# Shaping a minibinder for 3-oxoacyl-[acyl-carrier protein] reductase

The target is 3-oxoacyl-[acyl-carrier protein] reductase from Umezawaea.

Target sequence: MTKVCVVSGSARGLGAAIAERMSEAGYAVVGLDLGYPEDRDLSTLPDEAKPGVYPVHGDISDRDAVLKLVAVVNERLGGPHVVVNNAAWIHYALLPDVEEEVLDRMIAIGIKGMVWLSQGAAKAMGDDGGSIINITSITSTTGFPRATMYGALKGAGASMTRQLAVELAPNGIRVNAVAPGFVPTPGSLDVVDAAGVDRRQSRTPLRLATPLDIANAVAFLASDQAGAITGQTLVVDGGLTVSL

Starting binder: SSEEEVDEVVNIINDNDIESVAITSAKDNDDGTVTLIFEIITADGKKYIKTVTIPEDDPDVDFLWFIAGQ

Modelled complex:
Amino acid sequence: MTKVCVVSGSARGLGAAIAERMSEAGYAVVGLDLGYPEDRDLSTLPDEAKPGVYPVHGDISDRDAVLKLVAVVNERLGGPHVVVNNAAWIHYALLPDVEEEVLDRMIAIGIKGMVWLSQGAAKAMGDDGGSIINITSITSTTGFPRATMYGALKGAGASMTRQLAVELAPNGIRVNAVAPGFVPTPGSLDVVDAAGVDRRQSRTPLRLATPLDIANAVAFLASDQAGAITGQTLVVDGGLTVSL
Amino acid sequence: SSEEEVDEVVNIINDNDIESVAITSAKDNDDGTVTLIFEIITADGKKYIKTVTIPEDDPDVDFLWFIAGQ
């Protein structure tokens, strides 16, 4: 039986890498992102679960649309057995420059969207269980200027991970987080790495993480090999945050 | 000013859907500043090249490296 995974924010970046990696692990992966063409609606989903990535255009902040997507996935494909909360809307500002409308949008996607997808997932999983994985950030526990609201939202994700893990354990649902460190684009690493000027690398004991490193952590936490792991955050940062 | 140069990078990121943010050059200058060159590619394919020269002890240095490593 093919397992089913839903990934939010899957059109590019870490979300795309996660969706691809889960497909390679044998999942039928439904991607939810505003960046997909609008004609990628629920009718484009296959009639049975087969390994692959199936893009669906949608707004994670729209509760009814998200709940409907999960219900249709359950009816057409089964599951989902794994849900990955990766969608975020990013805006950087110093505290005096944080504007209400911008903050509202960040919350709508980064917090409310996580709640909606998790509500749909928990209902569909029921007592059969499953895995919910939240993509957070080292900014949930460390600070950078201009990242106050970004870090706050990622901190909310970390807190929700612990709370839902306890609440959903009776249903056999595990809830964990992956917290990426620096994850630069592959091309930029080659250019800046020369001569040791890259401050990210000099502060990182092992090495900078790649999108694949994040995706591998997600795949592990989703797997039966993580069966006793819930409520945890796996930091994937090459040792950055445990070094002086 | 260095604040204006950082704001230019931040505004491009805030105003667009971003495909990638990369630091493509970094140089420690003799006067205690660092010069960073950013390449920012938007989801619709626009490309921005921006230069930031900033004191090496400015807290924004860590932020600039963070956004290029997200």

All structures and binding effects here are predictions from modelled interfaces, not measurements.

## The binder's second helix and tail

The first candidate substitutes F to Y at position 66, nestled among target Y92, F144, Y150 and F182, and A to E at position 68, whose backbone hydrogen-bonds to target R200. Predicted binding is about unchanged, so the starting binder remains the parent sequence. Y66 hydrogen-bonds to target S137 and Y150, and E68 pairs with target R200; the cost of dehydrating these polar groups may offset the gains.

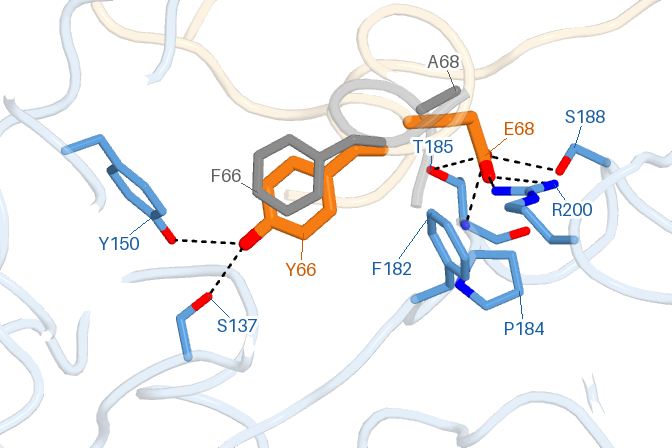
Substitutions at 66 (F to Y) and 68 (A to E), old side chains gray and new orange, with target S137, Y150 and R200 blue. Only one of the repeated predictions is pictured each time, with dashes for its possible hydrogen bonds; the text counts only contacts that most of the models share.

Next comes Q to S at position 70, where glutamine hydrogen-bonds to target Y92. The variant is predicted to roughly preserve affinity and is not kept. Serine only grazes target Y92 and V183, suggesting that bond contributes little.

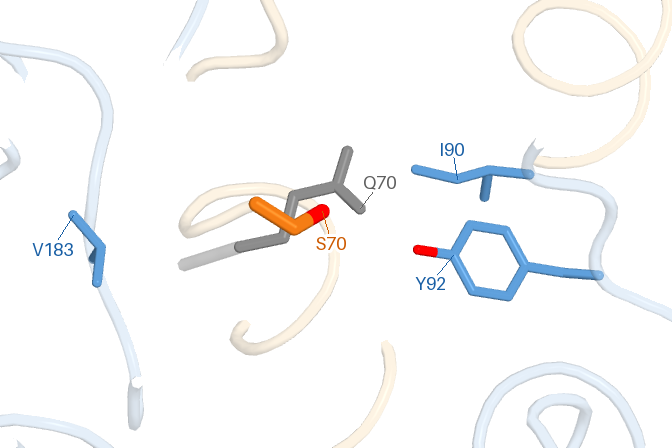
Q to S at position 70, near target Y92 and V183.

D to H at position 60 replaces a salt-bridge partner of target R146. With histidine in place, predicted affinity is higher, and this becomes the parent sequence. H60 hydrogen-bonds to target R146 and rests against it and P145, probably adding packing while retaining a polar link.

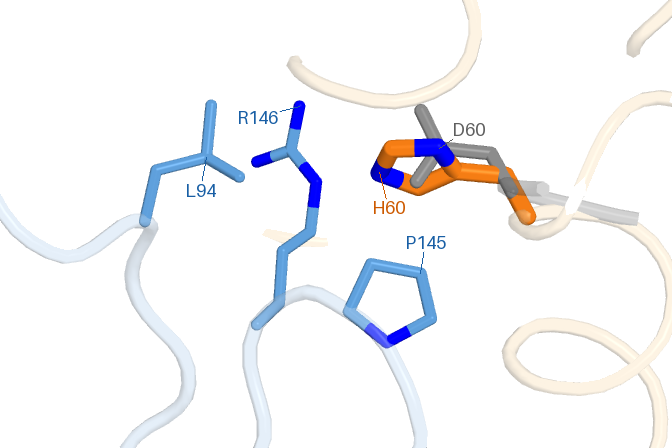
D to H at position 60, beside target P145 and R146.

## The first strand and the helix beside it

S to P at position 20, which brushes target T185, accompanies D to S at position 28, currently without a stable contact. Predicted binding weakens. S28 gains a backbone hydrogen bond to target D193, but binder V21 loses its own to target T185, perhaps because proline distorts the strand.

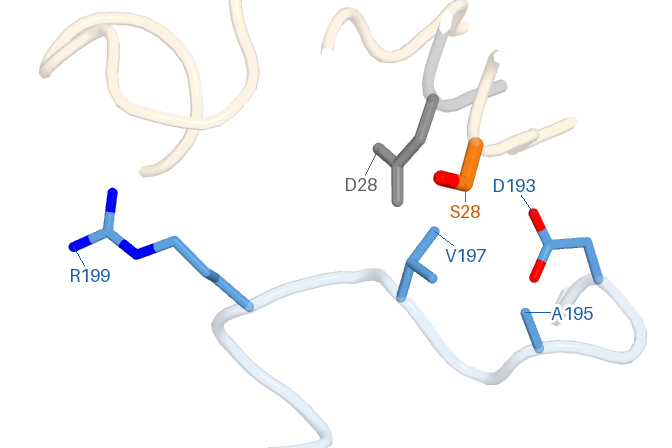
D to S at position 28, near target D193 and R199.

H to L at position 60, against target P145 and R146, comes with Q to N at position 70, the partner of target Y92. The pair is predicted to lower affinity. Leucine keeps the packing but cannot hydrogen-bond, and N70 makes only glancing contacts. Since serine is tolerated at 70, position 60 is the likelier cause.

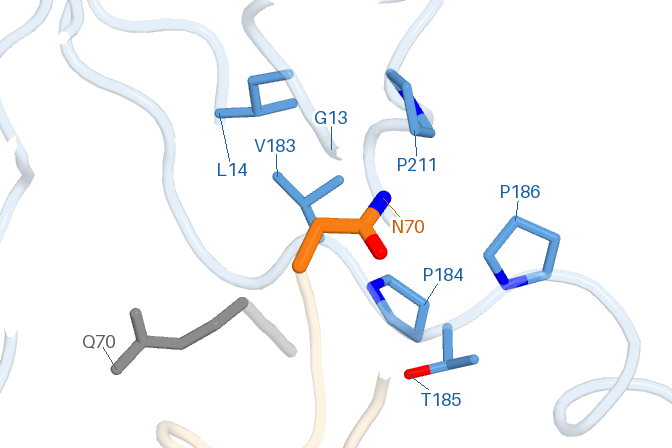
Q to N at position 70, near target G13, L14 and V183.

W to Y at position 65, lying along target D198, R199 and R200, joins Q to M at position 70, again replacing the partner of target Y92. Once both are present, predicted affinity rises, and both are carried forward. Y65 hydrogen-bonds to the backbone of target V197 and R199, while M70 settles among target G13, L14, V183, P186 and P211. Either the hydroxyl or methionine's fit to this largely nonpolar patch could explain the gain.

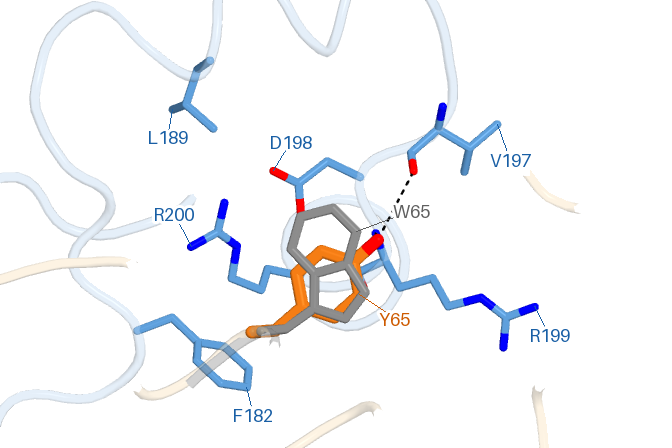
W to Y at position 65, beside target V197 through R200.

The next candidate combines V to R at position 21, backbone-bonded to target T185; F to I at position 63, against target Y92, F144, P145 and R146; and G to A at position 69, skimming target V183 through T185. Predicted binding is far weaker. R21 keeps its bond, I63 loses target P145 and R146, and A69 meets target F182 and V183. Lost aromatic coverage and a crowded tail are both plausible causes.

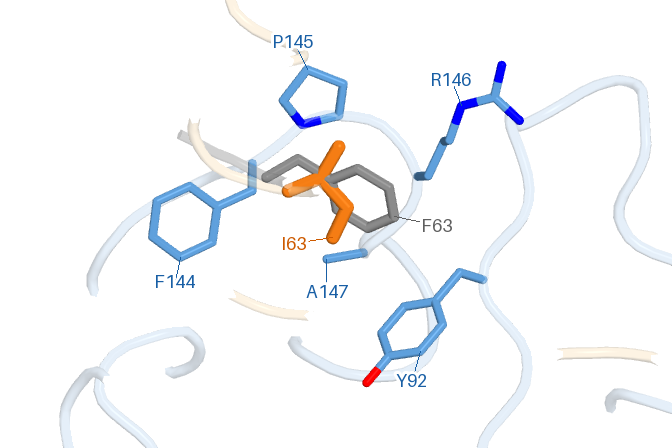
F to I at position 63, among target Y92, F144, P145 and R146.

D to E at position 17 and I to Q at position 23 alter faint contacts with target R12 and R200, respectively; Y to F at position 65 alters the partner of target V197 and R199. The variant is modelled as affinity-lowering. E17 gains a salt bridge to target R12 and Q23 leans on target R200, but F65 loses tyrosine's hydrogen bonds, suggesting the hydroxyl matters.

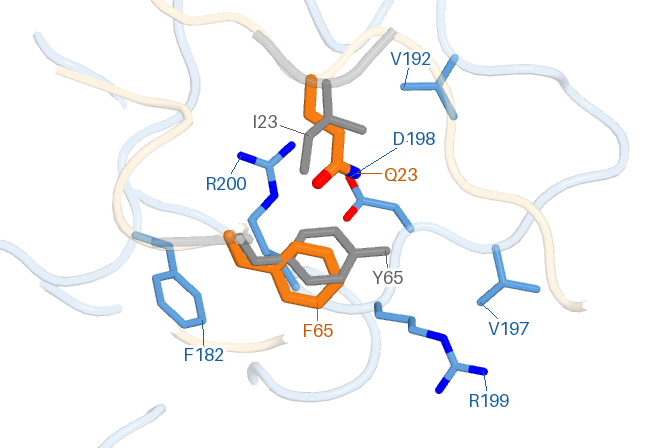
Y to F at position 65 and I to Q at position 23, near target F182, R199 and R200.

## The first helix and the central contacts

D to W at position 7, salt-bridged to target R146, accompanies A to W at position 26, backbone-paired with target V197. With both tryptophans, predicted affinity is lower. W7 finds no lasting partner, while W26 covers target V191 and G196 through D198. The lost salt bridge may matter, as may binder Y65 losing target V197 and D198.

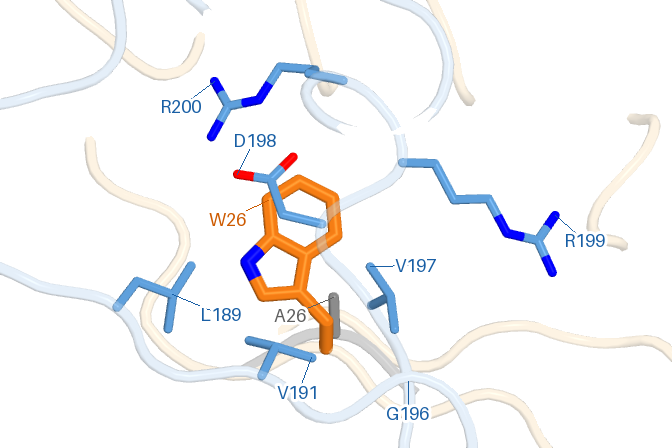
A to W at position 26, beside target V191, V197 and D198.

E to V at position 19, barely reaching target R12, comes with F to H at position 66, seated against target T139, F144, Y150 and F182. Computed binding weakens. V19 stays peripheral; H66 hydrogen-bonds to target Y92 but leaves T139. A smaller, polar ring probably fills this aromatic pocket less well.

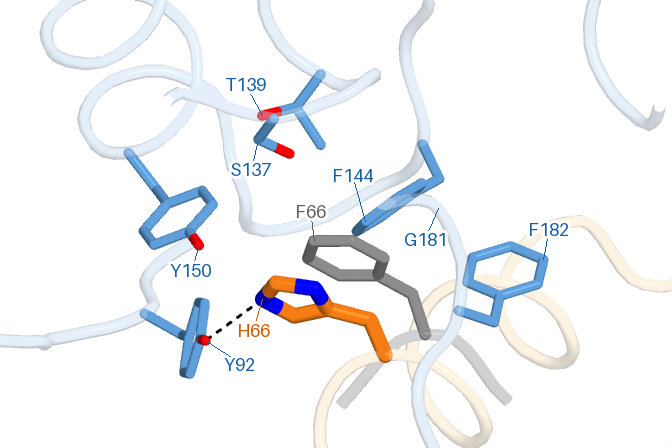
F to H at position 66, among target Y92, F144, Y150 and F182.

I to T at position 13 alone changes a residue resting on target Y92. It is predicted to lower affinity sharply. Threonine scarcely reaches the ring, suggesting that isoleucine's larger, nonpolar surface is important.

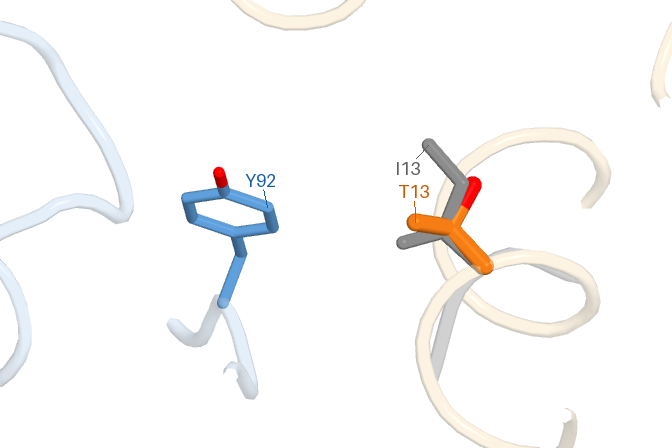
I to T at position 13, beside target Y92.

## Around target R199 and F182

E to D at position 56, salt-bridged to target R199, joins D to W at position 62, which touches target F144 and pairs with R203, and F to Y at position 66, in the aromatic pocket. Together they raise predicted affinity and enter the parent sequence. D56 keeps the bridge, adding packing and a backbone hydrogen bond. W62 spans target F144, F182, R199, R200 and R203, and Y66 bonds to target S137 and Y150. Tryptophan's broad face suits aromatic and arginine neighbours, although no substitution can be credited alone.

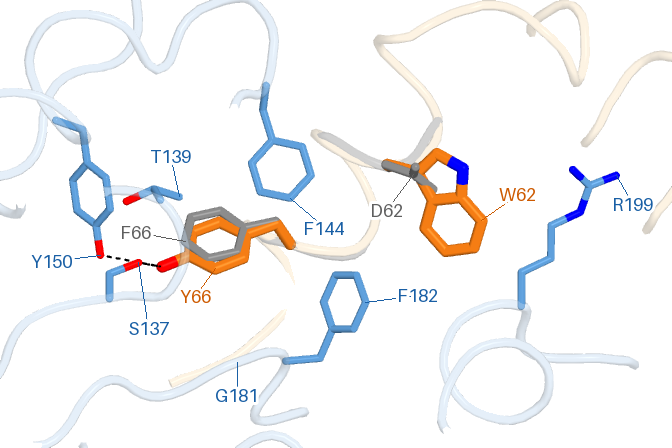
F to Y at position 66 and D to W at position 62, near target S137, F144, Y150 and F182.

D to Q at position 56 changes the acidic partner of target R199. Predicted binding is far weaker. Q56 holds no consistent contact, so the negative charge shared by aspartate and glutamate probably matters.

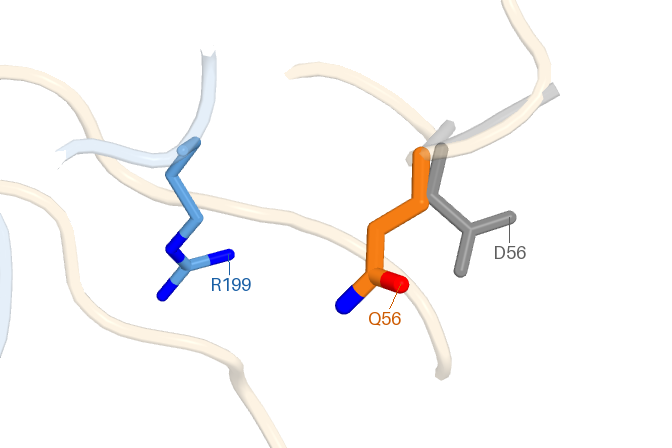
D to Q at position 56, beside target R199.

Y to M at position 66, bonded to target S137 and Y150, accompanies G to P at position 69, lightly touching target V183. The variant is modelled as strongly affinity-lowering. M66 stays in the pocket without those bonds, and P69 presses on target V183. Losing the phenol ring, stiffening the tail, or both may be responsible.

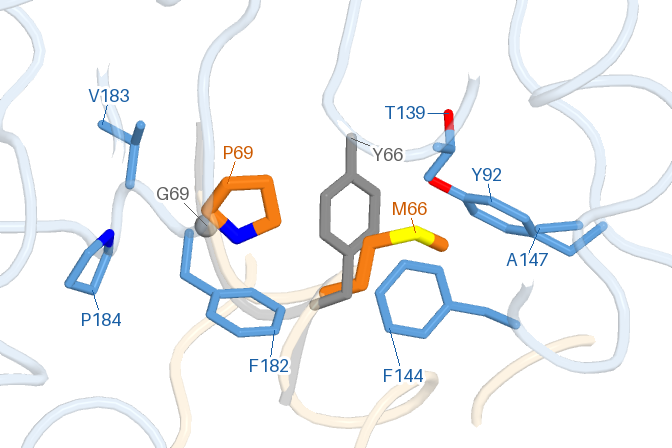
Y to M at position 66 and G to P at position 69, near target F144, F182 and V183.

W to F at position 62, spread across target aromatics and arginines, comes with G to L at position 69, grazing target V183. With both present, predicted affinity is much lower. F62 retains only target F182 and R203, while L69 contacts target F182 and V183. The smaller ring may cover too little, and leucine may crowd the tail.

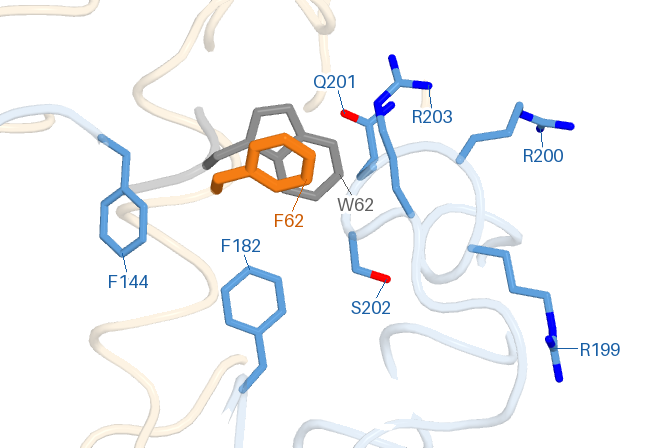
W to F at position 62, among target F144, F182, R199 and R203.

## The whole interface

The best design, predicted to bind far better than the start, carries D56, H60, W62, Y65, Y66 and M70: SSEEEVDEVVNIINDNDIESVAITSAKDNDDGTVTLIFEIITADGKKYIKTVTIPDDDPHVWFLYYIAGM

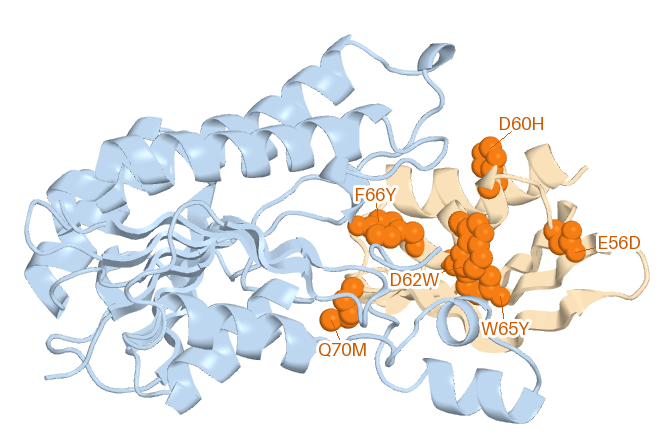
The final complex, with the target pale blue, the binder pale orange and changed side chains as orange spheres.

The predictions favor an aromatic second helix on the binder: W62, F63 and Y66 around target F144, with Y65 offering its hydroxyl to the target backbone. They also favor nonpolar M70 near target L14 and V183. These preferences come from combined substitutions. Single substitutions give firmer support to nonpolar I13 against target Y92, an acid at 56 facing target R199, and H60 both packing and hydrogen-bonding at target R146.

They disfavor a small polar residue at 13, removing the charge at 56, and shrinking the rings at 62, 63 or 66. Glycine looks safest at 69, since every replacement fares much worse, though always alongside other substitutions.